Substitutions in a nanobody against an N-acetyltransferase domain-containing protein

Starting nanobody: QVQLQESGGGLVQAGGSLRLSCAASGNIFGPRSMGWYRQAPGKEREFVAGIGIFGPLLYADSVKGRFTISRDNAKNTVYLQMNSLKPEDTAVYYCAVIRVNVRLKEIRADYWGQGTQVTVSS

Target protein: MASTDEQHLAAPVPELHGDGIRLRMWDADSDADVADWLRGITDPEFQRWNTPLKPVTDLDSARESLRTKARETVEGTSVTYCVVDATSGAVLGSIGLQAIEPVLSVGRVGYWVLPEARGRRVAVRALNLASRWAHTQLRLHRLELGHALGHDASCRVAELCGYRYEGTLRGAMFASGRHDDFRDVHLHGRLATDPVPS

Modelled complex:
């Protein structure tokens, strides 16, 4: 059965607050947000470790990317937060959660930090806040974090946030900006029953 | 196999309130998008409200501002708080597991409950 709802999202995804940051939804209708999304996805450090399936190369593709993320959030396949400084409102980065195995209550987390916000523990703070929400409010049993083999900064963030190393997945992500080249992935996991890191 | 059991229906005066509950059991593992539909006598079943996995809410225009959908994931239970009830809200209310396609403006129900009668008297 199919039905049409002419209507609207009545309430957005909750904003999350803690540890000097806020996690809010990206706004595809904000030129500033679209520019910051593009800047994050095209940053050389981001591209060193990630090869997106759908490239984001200009403002138009960045806006469409954010519209896709908003659609996925309503449909329940992912949520993508903008990480902002709680005092200034400055955009610091992004953190997202994909519902990769709903039957088993498993999600996968990914993030990036803008160049000027690096070295300020933004990733650790955002990951802790999002992980707590995902475990306690969404009731996800397991969260996964995968990063390219050799990405030591991401490995350290995972460990600090209680994501235990579980193995190296061979050829499990795209590499070199290409969809016919592959690299290994360091897999970390965290369970709802694990101790809360401080 | 998902089983959905509604409760909380009944007779209420116009302007009153009711709270419907929907307990999900069976092979419902992990979070699902959930919704409420209703069917008045002689009419097509219509969407009322929905709640997504990550919290987004959807409402039909006819109930927006008066009805609130919510969920308790620990109990696998979905609620519909119905305030400012009108005789036009009289219907059998059904809980459903739903899928939302935003681009196509479609909401599909994958599983249905048995329904609970709500009657609003003038």
């Amino acid at each position: 059965m199919a039905s049409t709802d002419e209507q609207h999202l009545a309430a957005p995804v909750p904003e999350l607050h803690g540890d000097g940051i806020r996690l809010r939804m990206w706004d595809a209708d904000s030129d500033a947000d679209v520019a910051d999304w593009l800047r994050g996805i095209t940053d050389p450090e981001f591209q060193r470790w990630n090869t997106p399936l759908k490239p984001v190369t200009d403002l138009d593709s960045a806006r469409e990317s954010l519209r896709t993320k908003a659609r996925e959030t309503v449909e329940g396949t992912s949520v993508t937060y903008c990480v902002v400084d709680a005092t200034s409102g400055a955009v610091l980065g992004s953190i997202g959660l994909q519902a990769i195995e709903p039957v088993l209550s498993v999600g996968r987390v990914g993030y990036w930090v803008l160049p000027e916000a690096r070295g300020r523990r933004v990733a650790v703070r955002a990951l802790n806040l999002a992980s707590r929400w995902a475990h306690t409010q969404l009731r996800l049993h397991r969260l996964e974090l995968g990063h390219a083999l050799g990405h030591d900064a991401s490995c350290r963030v995972a460990e600090l946030c209680g994501y235990r190393y579980e193995g190296t997945l061979r050829g499990a992500m795209f590499a070199s900006g290409r969809h016919d080249d592959f690299r290994d992935v360091h897999l970390h996991g965290r369970l709802a029953t694990d101790p809360v890191p401080s | 196999q998902v089983q959905l059991q509604e409760s909380g229906g009944g007779l209420v005066q116009a302007g009153g309130s009711l709270r419907l509950s929907c307990a999900a059991s069976g092979n419902i593992f992990g979070p699902r998008s959930m919704g409420w539909y209703r069917q008045a006598p002689g009419k097509e079943r219509e969407f009322v409200a929905g709640i997504g996995i990550f919290g987004p809410l959807l409402y039909a225009d006819s109930v927006k501002g008066r009805f609130t959908i919510s969920r308790d994931n620990a109990k696998n239970t979905v609620y519909l708080q119905m305030n400012s009830l009108k005789p036009e809200d009289t219907a059998v209310y059904y809980c459903a597991v739903i899928r939302v396609n935003v681009r196509l403006k479609e909401i599909r129900a994958d599983y249905w409950g048995q329904g609970t009668q709500v009657t609003v008297s003038s």

The starting nanobody sits with CDR2 at the centre of the interface, its Phe54 nestled among target Thr73, Gly76, Thr77, Ser78, Val79 and Leu138. CDR1 reaches target Val103 and Leu140, while CDR3 rests on the helix bearing Arg71, Val74 and Glu75. Numbering is sequential along each chain, not an antibody scheme. All structures and binding outcomes here are computed, with no experimental measurements behind them.

Each variant alters the baseline, the best design so far. Substituted residues belong to the nanobody, and the partners they touch belong to the target.

1. Does Lys105→Ser strengthen or weaken the complex? This CDR3 lysine only grazes target Ser3, Thr4 and Asp5. Prediction: It does neither, and the baseline stays. Serine still brushes Thr4, so the long, charged side chain seems to contribute little.

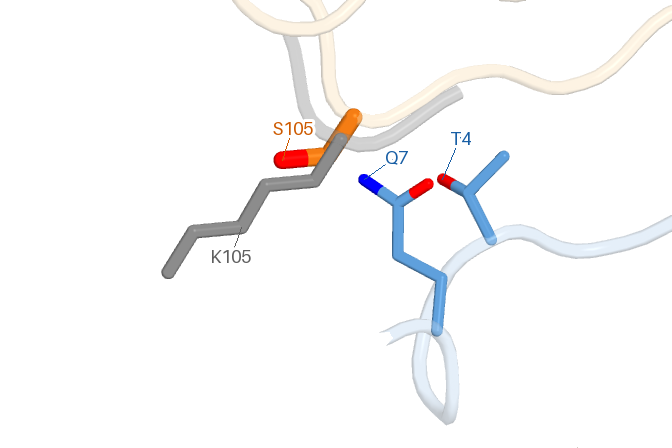
Lys105→Ser beside target Thr4 and Gln7, with the old side chain gray, the new one orange and target residues blue. Throughout, dashed lines are the polar contacts of just the one model drawn; the description keeps to bonds found in a majority of the models.

2. Phe54 fills the pocket around target Thr73, Val79 and Leu138. Does the Phe54→Leu variant hold on as well as before? Prediction: No, far less well, with no reliable bound arrangement. Leucine is also hydrophobic, so the pocket probably favors the ring's size and flat shape.

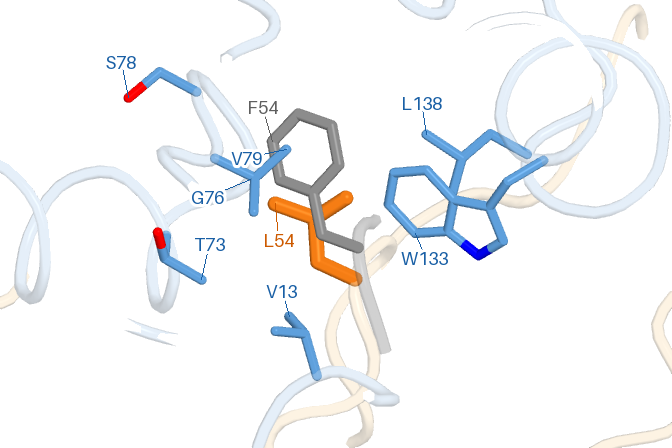
Phe54→Leu among target Thr73, Val79, Trp133 and Leu138.

3. Does Phe29→Tyr + Phe54→Lys compromise binding? Phe29 in CDR1 leans on target Val103, and Phe54 occupies the pocket. Prediction: Yes, severely, and the model cannot settle on a complex. Burying lysine's charge is the likelier cause, though the tyrosine is not tested separately.

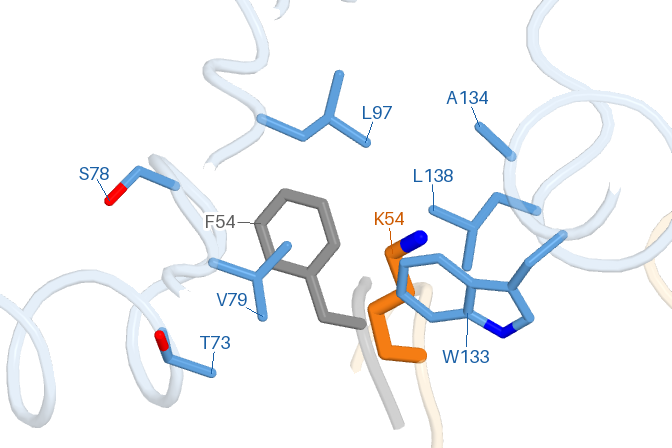
Phe54→Lys, laid onto the baseline's pose, near target Val79, Trp133 and Leu138.

4. Does binding drop with Phe29→Ser + Pro56→Gly? Phe29 touches target Val103, while Pro56 in CDR2 lies against Val13, Thr73 and Val74. Prediction: Yes, it drops. Ser29 makes hydrogen bonds to Val103 and Ser105, but Gly56 only skims Ala11, and nanobody Arg103 no longer rests on target Arg71. Uncovering the proline's largely nonpolar patch may be the cost.

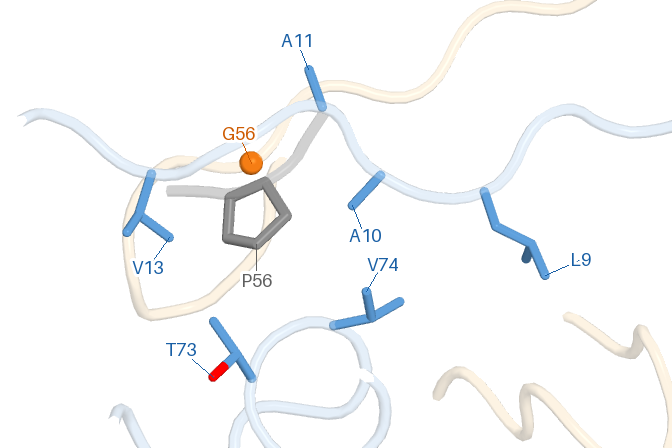
Pro56→Gly near target Ala11, Val13, Thr73 and Val74.

5. What does Phe29→Met + Ile53→Thr + Arg108→Tyr do to binding? The original residues touch target Val103, Gly76 and, faintly, Met1, respectively. Prediction: Nothing notable, so the baseline stands. Met29 makes only light contact, Thr53 keeps Gly76, and Tyr108 settles against Met1. These positions may be tolerant, or small gains and losses may cancel.

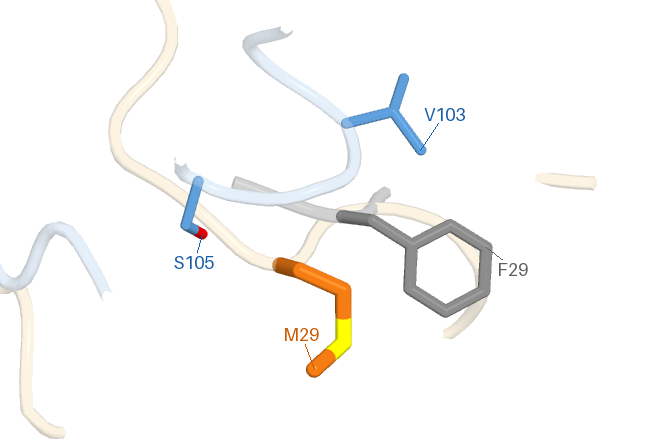
Phe29→Met beside target Val103 and Ser105.

6. How does Tyr59→Trp + Lys105→Tyr stack up against the baseline? Tyr59 in CDR2 rests on target Ala10, and Lys105 skims the N-terminal tail. Prediction: Far behind it. Both new rings make only glancing contacts. Nanobody Pro31, Ile53 and Phe54 gain partners, but Pro56 loses Val13, Thr73 and Val74, suggesting that the added bulk shifts CDR2.

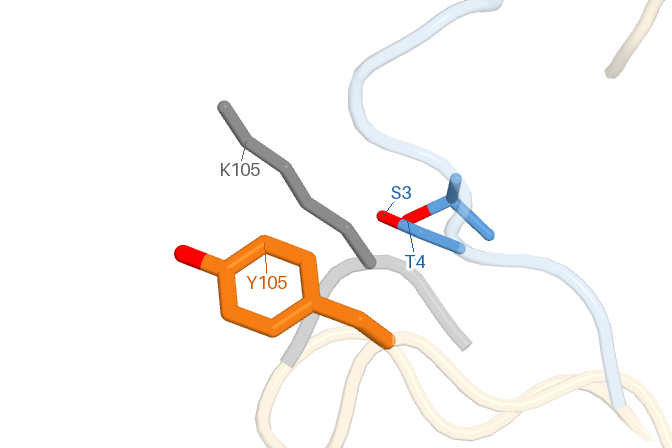
Lys105→Tyr beside target Ser3 and Thr4.

7. Does Phe54→Ser + Leu58→Gly strengthen or weaken the complex? Phe54 sits in its pocket, while Leu58 lightly touches target His8 and Leu9. Prediction: It weakens it greatly, leaving no trustworthy placement. Serine would leave the pocket mostly empty, and glycine may loosen the backbone.

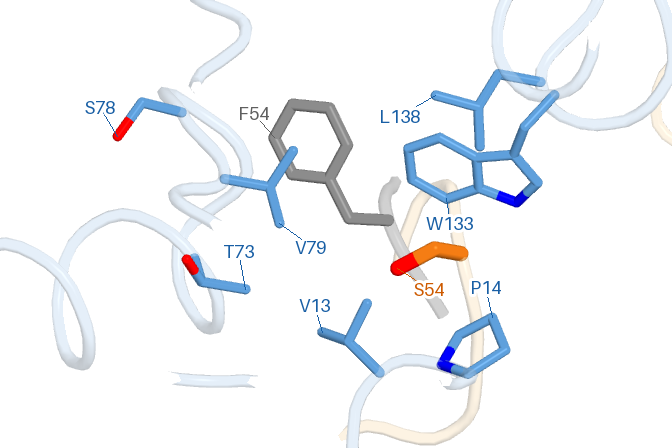
Phe54→Ser, laid onto the baseline's pose, near target Thr73, Val79 and Leu138.

8. Does Phe54→Leu + Leu57→Ala + Val102→Ile hold on as well as the baseline? Besides pocket-bound Phe54, this alters Leu57, which pairs backbones with target Ala10 and touches Ala11, and Val102, which meets Arg71, Val74 and Glu75. Prediction: No, far less well, and its position is unresolved. Phe54→Leu alone does the same, so little can be said about the other substitutions.

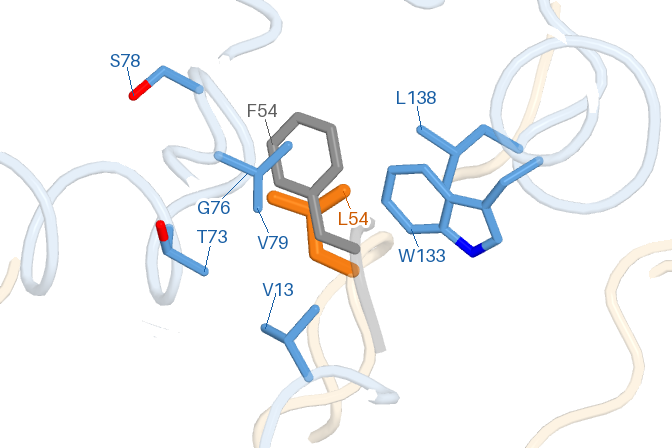
Phe54→Leu near target Val13, Gly76, Ser78 and Leu138.

9. Does Gly52→Leu compromise binding? This CDR2 glycine has no consistent target contact. Prediction: It doesn't; it strengthens it, and the variant becomes the baseline. Leu52 and nanobody Val100 now meet target Val74, while Pro56 gives up Thr73 and Val74. New backbone hydrogen bonds join Leu57 to target Ala11 and Lys105 to Thr4. Leucine probably fills a hydrophobic gap.

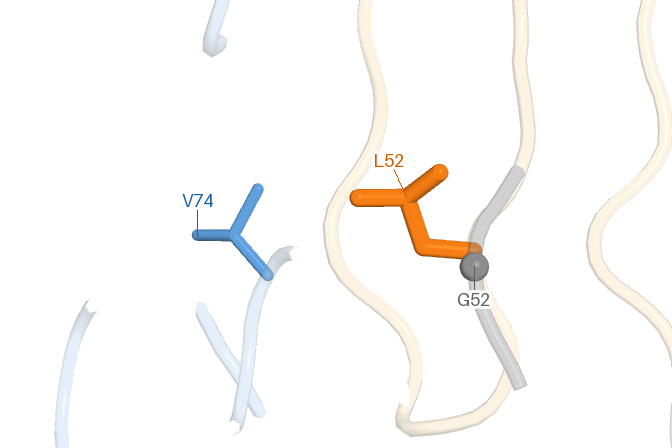
Gly52→Leu beside target Val74.

10. Does binding drop with Leu52→Gly + Ile107→Ser? Leu52 covers target Val74, while Ile107 in CDR3 lies against Ala2 and Thr4 and pairs backbones with Ala2. Prediction: Yes, steeply, with no dependable complex. The starting design docks with Gly52, so losing isoleucine's nonpolar hold on the tail probably matters too.

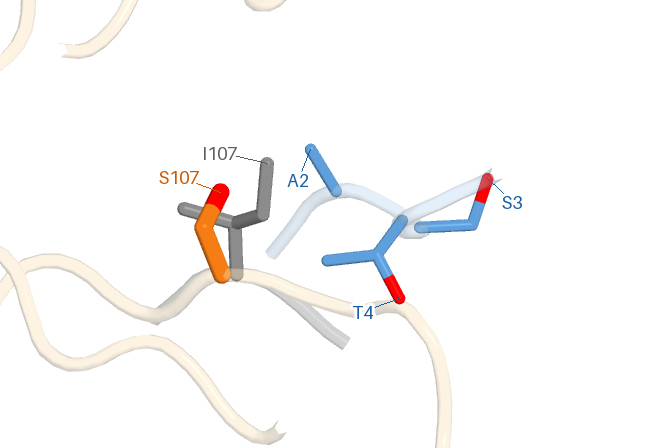
Ile107→Ser, laid onto the baseline's pose, beside target Ala2, Ser3 and Thr4.

11. What does Phe54→Leu + Tyr59→Leu do to binding? Phe54's pocket now includes target Ile100, and Tyr59 touches Ala10 and pairs backbones with His8. Prediction: It weakens binding, though a bound pose survives this time. Leu59 keeps the tyrosine's contacts, but Leu54 loses Ser78 and nanobody Val100 leaves Val74. Leucine again seems a poorer fit for the pocket.

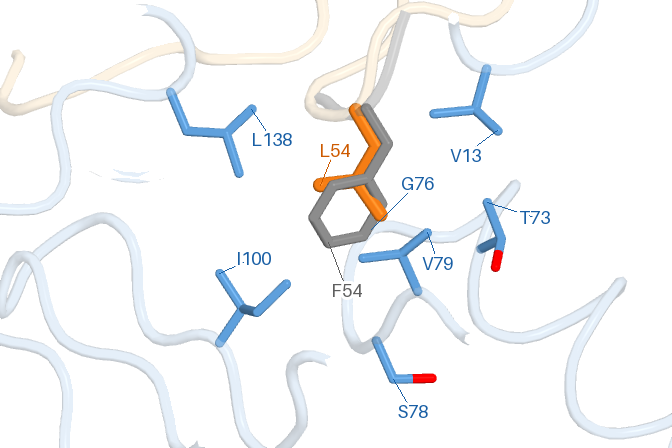
Phe54→Leu among target Thr73, Val79, Ile100 and Leu138.

12. How does Phe29→Leu + Gly55→Arg compare with the baseline? Phe29 contacts target Val103, and Gly55 in CDR2 just reaches Ala11, Pro12 and Pro14. Prediction: Far behind it, with no convincing docking. Arginine's charge may be unwelcome beside these nonpolar residues, although the two effects cannot be separated.

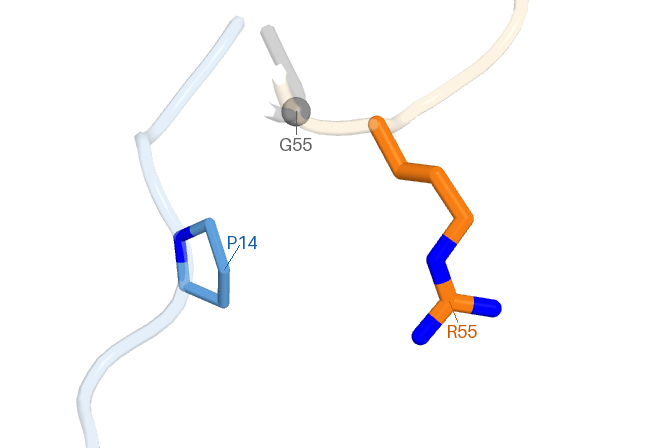
Gly55→Arg beside target Pro14.

13. Does Arg32→Trp + Pro56→Met + Val102→Asn strengthen or weaken the complex? Arg32 in CDR1 grazes target Pro102, Pro56 touches Val13, and Val102 lies on the helix, its backbone hydrogen-bonded to Glu75. Prediction: It weakens it greatly. Met56 spreads over Leu9, Pro12, Val13 and Val74, but Trp32 finds no stable partner and Asn102 only brushes Glu75. Nanobody Phe29 and Leu52 also lose their contacts. A looser grip on the helix may outweigh methionine's reach.

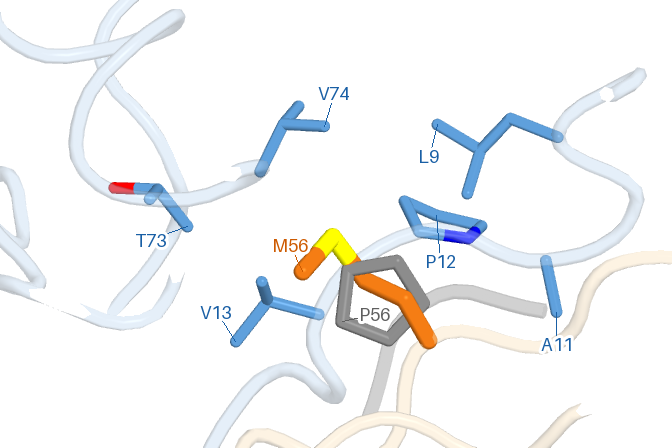
Pro56→Met among target Leu9, Pro12, Val13 and Val74.

14. Does Ile53→Val + Leu57→Ile + Tyr59→Met hold on as well as the baseline? Ile53 touches target Gly76, Leu57 pairs backbones with Ala10 and Ala11, and Tyr59 pairs with His8 while resting on Ala10. Prediction: Yes, and even better, so all three carry forward. Those backbone bonds and the Gly76 contact persist, but Met59 leaves Ala10, Phe54 trades Ile100 for Thr77, and CDR3 loses backbone bonds to Ala2 and Thr4. The contacts do not explain the gain.

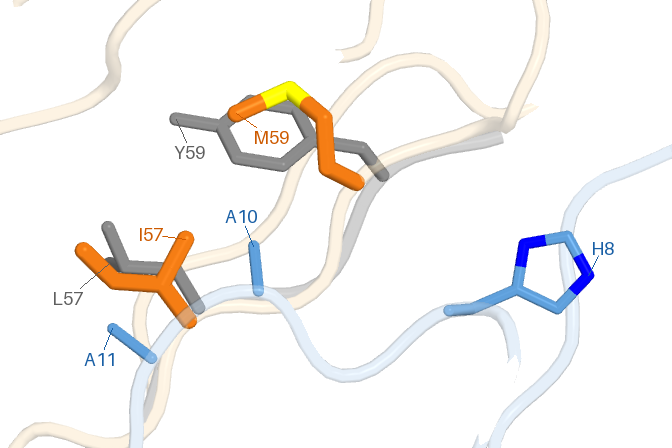
Leu57→Ile + Tyr59→Met alongside target His8, Ala10 and Ala11.

15. Does Ile57→Asn compromise binding? Ile57 lies on target Ala11 and pairs backbones with Ala10 and Ala11. Prediction: Yes, badly, and no credible pose emerges. Asparagine has the same backbone groups, but it is polar and less inclined to form a strand, so it probably supports the pairing poorly.

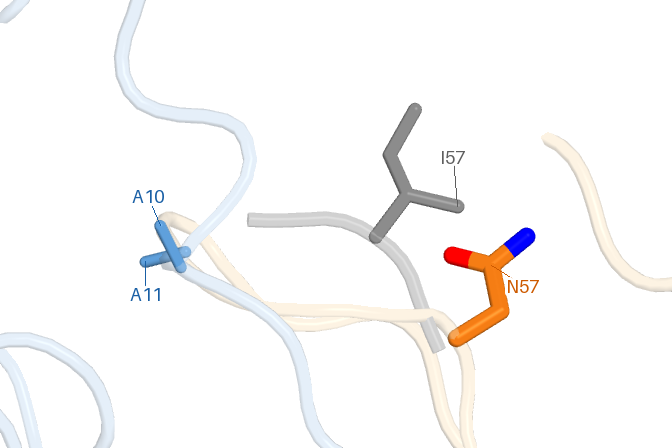
Ile57→Asn beside target Ala10 and Ala11.

16. Does binding drop with Gly55→Phe + Pro56→Ile? Gly55 skims target Pro12 and Pro14, while Pro56 rests on Pro12 and Val13. Prediction: No, it climbs, and this becomes the baseline. Phe55 reaches Pro14, Trp133, Gln137 and Leu138, and Ile56 adds Thr73 and Val74. Phe54 regains Ile100, and Ile107 its backbone bond to Ala2. Together the substitutions likely bury more hydrophobic surface.

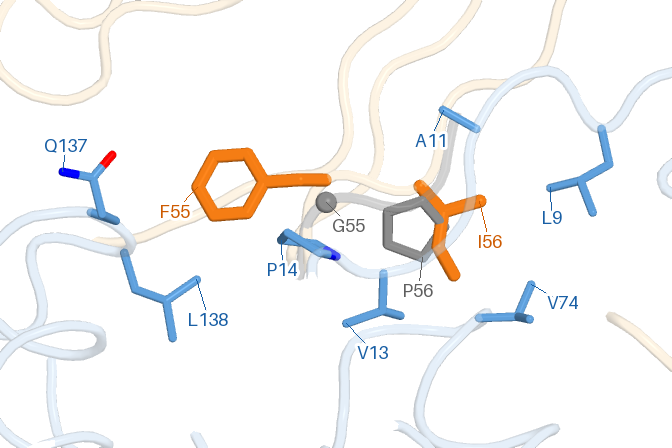
Gly55→Phe + Pro56→Ile among target Val13, Pro14, Val74, Gln137 and Leu138.

17. What does Phe29→Ser do to binding? Phe29 now only brushes target Pro102 and Val103. Prediction: Nothing notable, and the baseline is kept. Serine hydrogen-bonds to the Val103 backbone, apparently an even trade. This hints that Pro56→Gly drives the loss in variant 4.

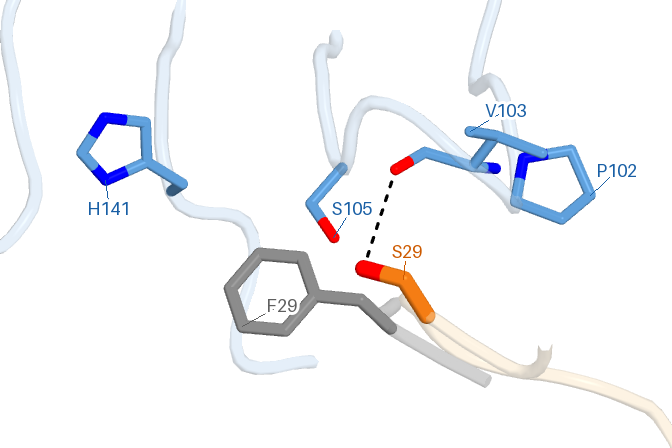
Phe29→Ser near target Pro102, Val103 and Ser105.

The best design is variant 16, which is predicted to bind far better than the start and has a confidently modelled interface. It carries Gly52→Leu + Ile53→Val + Gly55→Phe + Pro56→Ile + Leu57→Ile + Tyr59→Met, all in CDR2.

Final nanobody: QVQLQESGGGLVQAGGSLRLSCAASGNIFGPRSMGWYRQAPGKEREFVAGILVFFIILMADSVKGRFTISRDNAKNTVYLQMNSLKPEDTAVYYCAVIRVNVRLKEIRADYWGQGTQVTVSS

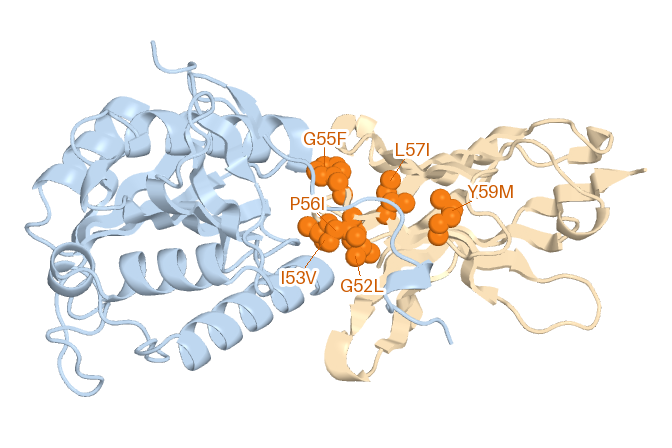
The final complex, with the target pale blue, the nanobody pale orange and side chains that differ from the start as orange spheres.

For this target, the predictions favor a hydrophobic CDR2. Phe54 is the anchor in the pocket around target Thr73, Val79 and Leu138, and every variant replacing it fares worse. Leu52 covers target Val74. Phe55 and Ile56, introduced together, extend the interface over Pro12, Val13, Pro14 and Trp133. Position 57 suits leucine or isoleucine and, with position 59, pairs backbones with target His8, Ala10 and Ala11. In CDR3, nonpolar Val102 on the helix and Ile107 on the tail appear worth keeping, while position 29 in CDR1 and position 105 both accept serine.

The predictions disfavor smaller or charged residues at 54 and asparagine at 57. On the weaker evidence of combined substitutions, they also caution against arginine at 55, glycine at 56, small polar residues at 102 or 107, and tryptophan at 59 paired with tyrosine at 105.